Designing a minibinder for an Asgard Ssb-like OB fold protein

A methionine on one of the target's strands anchors this site, with several binder side chains gathered around it. The target is an Asgard group single-stranded DNA binding protein with an Ssb-like OB fold, and the binder is a 93-residue helical miniprotein.

Target sequence: MPTNICDIQPNTNVDIKARVLMMQPPRTVRSKQGSPLQVAEAILGDSTGRIPLTLWQKQIYLVKVGNVVEITSAYASSFQGITRITLGRTGRLKVIEDPEFPTLHDLLQEIREEDDD

Starting binder: DEEEEEYEEIRREFKRILESITGSSSLTRESVLPNSGNVDRRQYRRMLDIYEKFVEVESKSKIKESEEQKKIKELFYSFLKPVMMLRLERRQQ

Co-folded model of the target and the binder:
Amino acid sequence: MPTNICDIQPNTNVDIKARVLMMQPPRTVRSKQGSPLQVAEAILGDSTGRIPLTLWQKQIYLVKVGNVVEITSAYASSFQGITRITLGRTGRLKVIEDPEFPTLHDLLQEIREEDDD
Amino acid sequence: DEEEEEYEEIRREFKRILESITGSSSLTRESVLPNSGNVDRRQYRRMLDIYEKFVEVESKSKIKESEEQKKIKELFYSFLKPVMMLRLERRQQ
Repeated sequence: MPTNICDIQPNTNVDIKARVLMMQPPRTVRSKQGSPLQVAEAILGDSTGRIPLTLWQKQIYLVKVGNVVEITSAYASSFQGITRITLGRTGRLKVIEDPEFPTLHDLLQEIREEDDD
Repeated sequence: DEEEEEYEEIRREFKRILESITGSSSLTRESVLPNSGNVDRRQYRRMLDIYEKFVEVESKSKIKESEEQKKIKELFYSFLKPVMMLRLERRQQ
């Protein structure tokens, strides 16, 4: 059963369903061993919040903006006060079709309206 | 063609908003970093509107992504990430 993004706790493994709202172009970084790695960050959203997802190597190309994804056993951590997730060793990501999930427009509209309260 | 015209319109609007915030017409990472507290809600909403249009155009794109489009994506990401990272809180809580 997926966890709402607003309820994700650092230092836990979580299952979530979310839409990809933004995707950073991939960048190359170096591992501790000096090997080149591609990394990109995506911003995921549901009706309760947004969370960054860090994607490595081929994971980057599993998704695109607008997809709905089911993520199983992602690891949540905190960095500089911001909770974020990665797939890690155990995580899995699957692009799904879910016509009832909020659309990209719906989720962006929620962001536009946050300051009206 | 129509697709190229749509990208150029998006680029023009993004640049216009950046100039109103930073005083710079340059589309670089440094030009999109907002000063602390100087960007108001209307500018964020306008940028979200432009971003949504950009995504719609990309979803229909028949053209391979150019280096310019990649730069625009990075700029959208840098500008909008702080807005998107705010928690959506229900007022009744």

That methionine is target M22. Binder helix 4 lies across the strands around it, while helix 3 mainly follows the target's C-terminal helix. Every structure here, and every gain, loss or tie, is computed rather than measured. Each mutant is compared with the reference, the best design so far. Residues belong to the binder unless marked as the target's.

1. Q: Take K70→Y + V83→D + M84→D, in helix 4. K70 and V83 only graze the target, whereas M84 nestles against target M22, I43 and I111. Is predicted binding more or less avid? A: Far less avid. No reliable pose emerges. Burying aspartate in a hydrophobic patch is a plausible cause, though the substitutions cannot be separated.

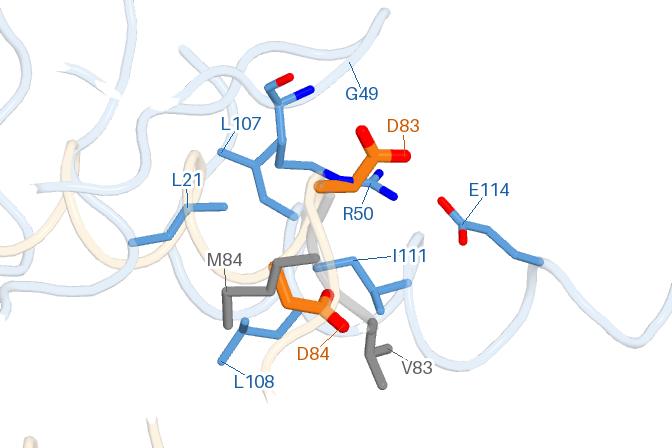
M84→D and V83→D laid onto the earlier pose near target L21, R50 and I111, with old side chains gray, new ones orange and target residues blue. Throughout, dashed lines are the polar contacts of just the one model drawn; a bond that most other predictions lack is treated as absent in the text.

2. Q: L86, in helix 4, has no lasting target contact. Does L86→A hurt predicted binding? A: No, it is essentially unchanged, and the reference stays. Alanine makes no contact either, which probably explains the tolerance.

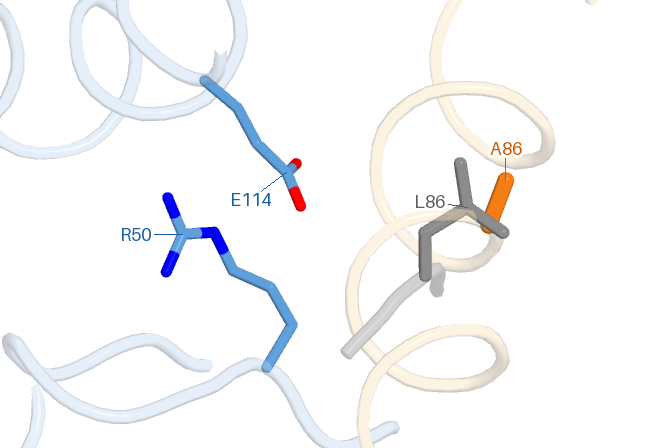
L86→A, with target R50 and E114.

3. Q: In helix 3, R41 and Y51 hydrogen-bond to the backbones of target D115 and L21, respectively; in helix 4, F76 brushes target M22. What is predicted for R41→A + Y51→W + F76→H? A: Decline, and a steep one. W51 keeps its bond and reaches target V65, but A41 loses target D115. That loss, tryptophan's bulk or histidine's polarity could be responsible.

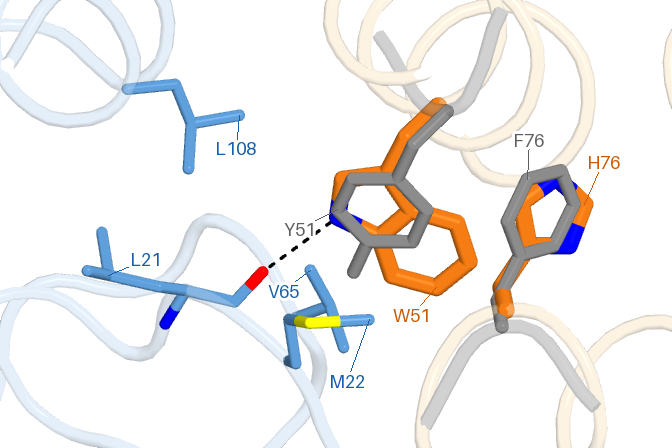
Y51→W and F76→H, with target L21, M22, V65 and L108.

4. Q: D40 sits in a loop, without steady target contact. Is D40→T a predicted help, a hindrance or neither? A: A help, and this becomes the reference. T40 also stays clear of the target. Elsewhere L48, K81 and L88 gain packing against target Q109, M22 and R50, respectively, so the benefit may be indirect.

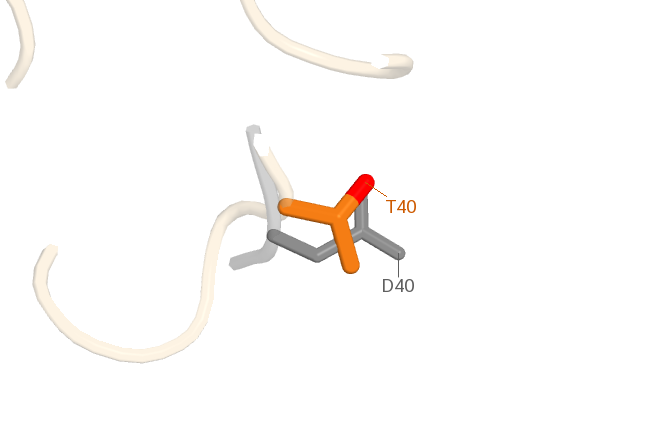
D40→T, with the old binder laid onto the new pose and no target residue near enough to draw.

5. Q: In helix 3, E52 hydrogen-bonds to target H105 and Q109, and V55 rests against target V65 and L104; K70 skims target P25. Is E52→P + V55→K + K70→A expected to bind less well? A: Yes, far less well. The binder cannot be placed with confidence. Proline probably disrupts the helix, and lysine brings charge to a greasy spot.

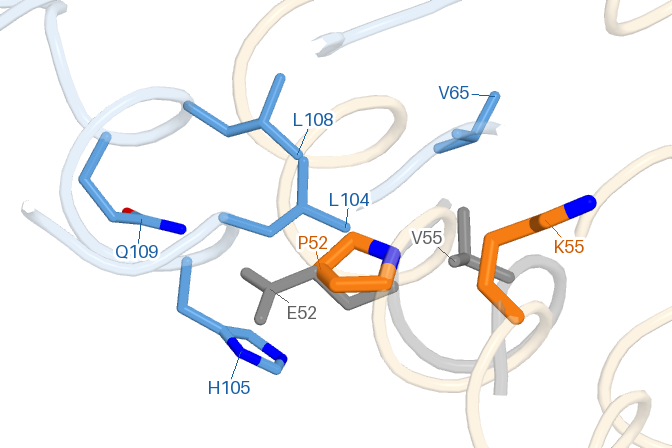
E52→P and V55→K, with target V65, L104, H105 and Q109.

6. Q: Y77, in helix 4, covers target M22, M23 and Q24 and hydrogen-bonds to target E41. R45 (helix 3) and R87 (helix 4) make only glancing contacts. Should we expect R45→Y + Y77→N + R87→Y to change binding? A: Yes, much for the worse. The pose shifts, Y45 meets target Q109 and E110, and N77 lies against target P25. Losing the ring's broad coverage may contribute, as may losing positive charges near the target's acidic tail.

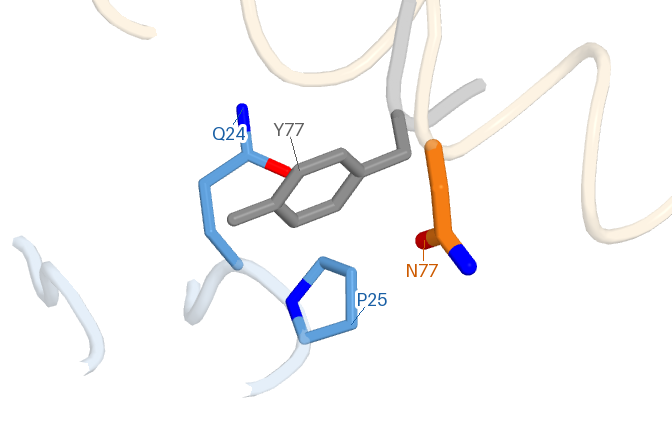
Y77→N beside target Q24 and P25, with the old binder laid onto the new pose.

7. Q: L48, in helix 3, leans on target L108 and Q109, while K70 and R87 hardly reach the target. Is L48→N + K70→E + R87→E predicted to bind more or less avidly? A: About equally, so it is not kept. N48 retains both neighbours and hydrogen-bonds to the backbone of target L108, perhaps compensating for lost hydrophobic surface. E70 settles against target P25.

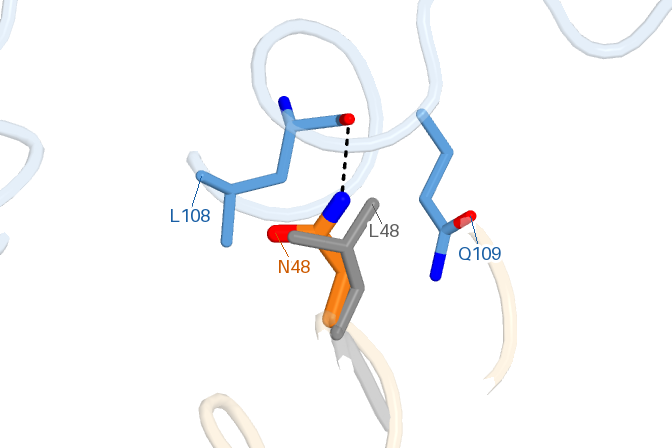
L48→N, with target L108 and Q109.

8. Q: L80, in helix 4, presses on target M22; R45 and R87 remain peripheral. Does R45→W + L80→M + R87→Q hurt modelled binding? A: Yes, it does. W45, M80 and Q87 contact target R112, M22 and I111, respectively, but helix 3 loses hydrogen bonds to target Q109 and packing against target L104. Those losses may outweigh the gains.

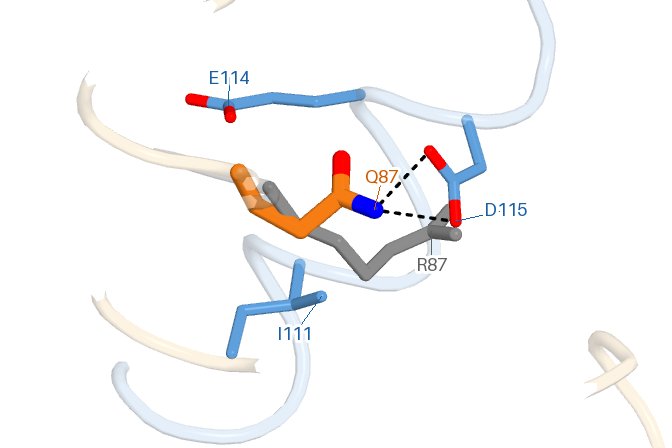
R87→Q, with target I111, E114 and D115.

9. Q: Along helix 3, R41 forms a salt bridge with target D115, D49 hydrogen-bonds to target Q109, and E52 to target H105 and Q109. What word sums up the prediction for R41→E + D49→T + E52→T? A: Decline, a large one. The threonines make none of those bonds, and E41 sits near the like charge of target E113. Repulsion and lost polar contacts probably combine.

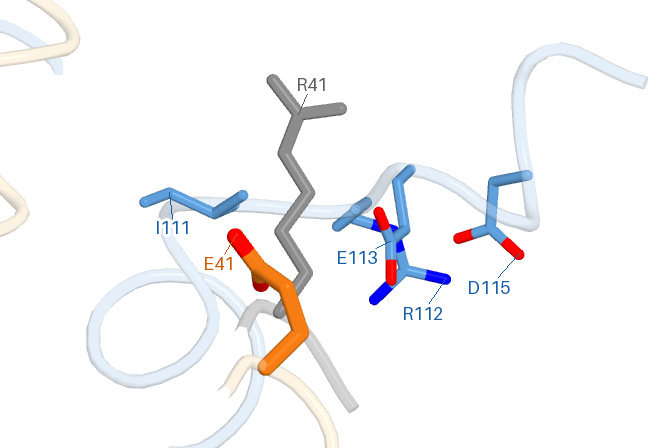
R41→E, with target I111, R112, E113 and D115.

10. Q: Again R41 pairs with target D115, while R45 and R87 touch lightly. What is your verdict on R41→H + R45→K + R87→T: help, hindrance or neither? A: A predicted hindrance. H41 merely brushes target D115, and K45 and T87 find no steady partner. The missing salt bridge may matter, though Y77 also loses its bond to target E41.

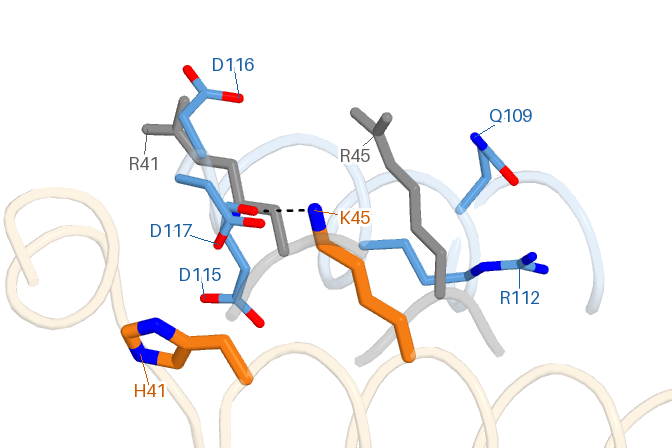
R45→K and R41→H, with target Q109, R112, D115 and D116.

11. Q: K81, in helix 4, lies over target M22 and I43 and pairs with target E41. Should we expect K81→V to leave binding intact or change it? A: Leave it intact; the reference stands. The pose shifts, and valine fits against target M22, Q24 and I43. Hydrophobic packing apparently suffices here without the salt bridge.

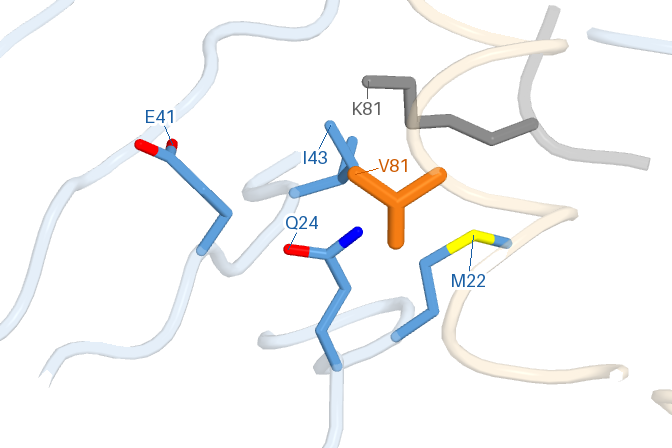
K81→V, with target M22, Q24, E41 and I43.

12. Q: Y7, in helix 1, is off the interface; Y51 bonds to the backbone of target L21 and contacts target M22 and L108; K81 still pairs with target E41. Is Y7→F + Y51→H + K81→V computed to bind more or less avidly? A: More avidly, and all three carry forward. H51 preserves tyrosine's contacts. In a shifted pose, L48 moves onto target I111 and R112, and E52 gains a salt bridge to the latter. Since K81→V alone is neutral, the gain presumably needs at least one of its companions.

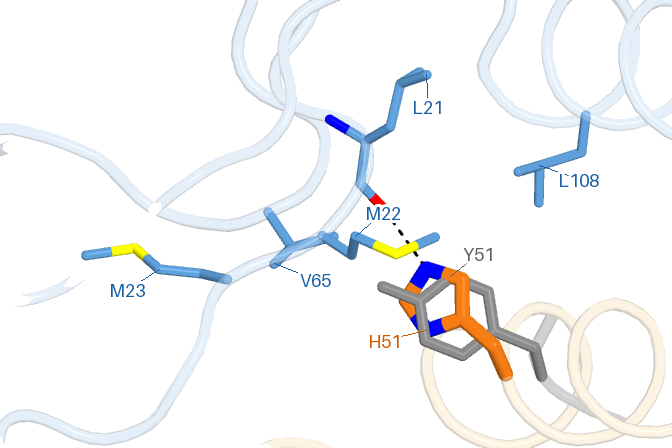
Y51→H, with target L21, M22, V65 and L108.

13. Q: In helix 4, Y77 now only skims target M23, Q24 and P25, P82 grazes target Q24, and R91 pairs with target E114 and D117. Does Y77→N + P82→I + R91→K hurt predicted binding? A: No, it helps, giving a new reference. N77 and I82 touch lightly, and K91 keeps only the bridge to target E114, so these contacts hardly explain it. Replacing proline may steady the helix. Unlike in mutant 6, the tyrosine has little contact to lose.

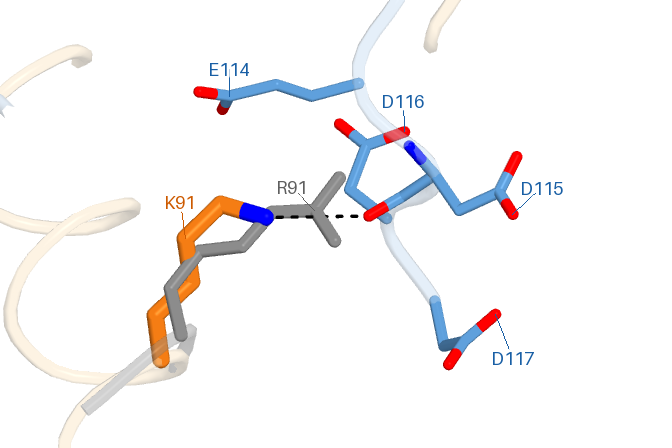
R91→K, with target E114, D115, D116 and D117.

14. Q: R41 now scarcely reaches target D115 and D116. What is the predicted consequence of R41→S? A: None, and the reference holds. Serine hydrogen-bonds to target D115, but an exposed bond competes with water and probably adds little.

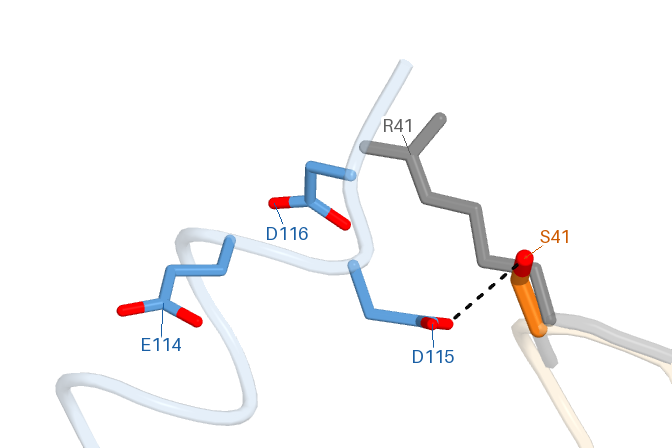
R41→S, with target E114, D115 and D116.

15. Q: M85, in helix 4, rests on target E41, I43 and P52, while binder R41 and I82 are marginal. Is R41→S + I82→N + M85→I a predicted help or hindrance? A: Neither, really, so it is set aside. S41 and N82 hydrogen-bond to target D115 and Q24, respectively, possibly offsetting the looser fit of branched I85.

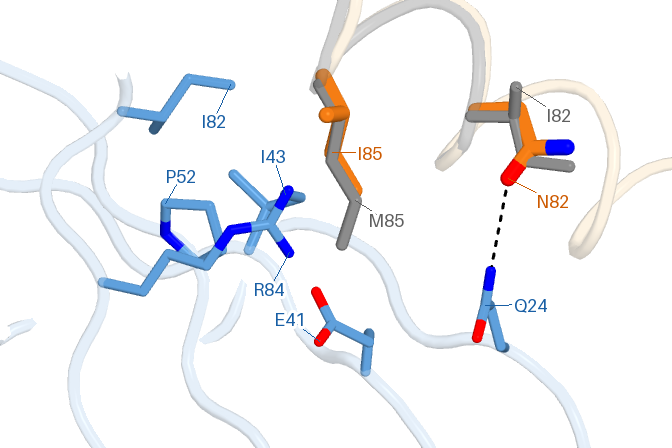
M85→I and I82→N, with target Q24, E41, I43 and P52.

16. Q: L88, in helix 4, sits against target R50 and P52. Should we expect L88→I to change binding? A: No, it stays intact, and the reference is unchanged. Isoleucine adds target I43 and I51 as neighbours, yet either hydrophobic shape seems to serve.

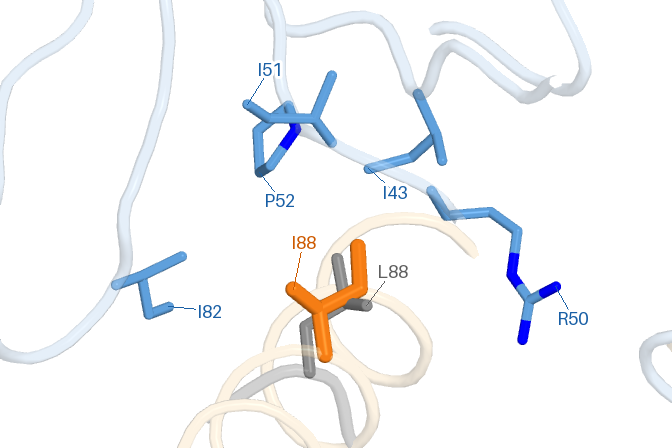
L88→I, with target I43, R50, I51 and P52.

The best design is mutant 13, carrying Y7→F + D40→T + Y51→H + Y77→N + K81→V + P82→I + R91→K. It is predicted to bind far better than the start, through a confidently modelled interface.

Final binder: DEEEEEFEEIRREFKRILESITGSSSLTRESVLPNSGNVTRRQYRRMLDIHEKFVEVESKSKIKESEEQKKIKELFNSFLVIVMMLRLERKQQ

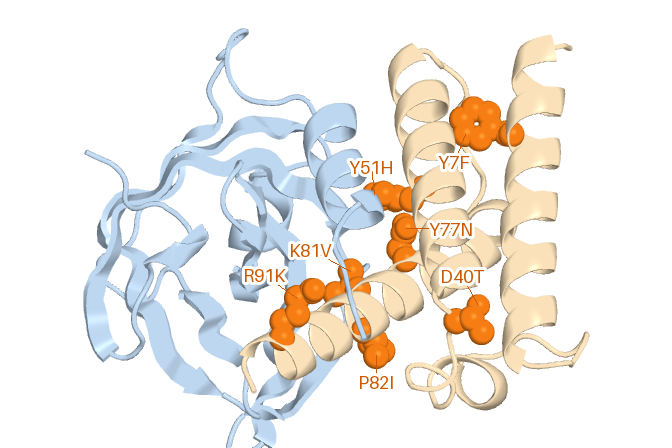
The final complex, with the target pale blue, the binder pale orange and side chains that differ from the start as orange spheres.

What, then, does this target want? The predictions favor a hydrophobic face on helix 4: L80, V81 and M84 around target M22, with M85 and L88 toward target P52. On helix 3, they favor a hydrogen-bonding ring at position 51 for the backbone of target L21, nonpolar V55 against target V65 and L104, and acidic D49 and E52 near target R112. L48 packs on the target's helix, and basic R87 and K91 meet its acidic tail. Much of this rests on modelled contacts and combined substitutions, so individual roles remain inferences.

The predictions disfavor charge in the hydrophobic patches, proline within the contacting helices and an acid at position 41 facing the target's tail. Extra contacts alone promise no gain, and a side chain's worth appears to depend on the pose it finds itself in.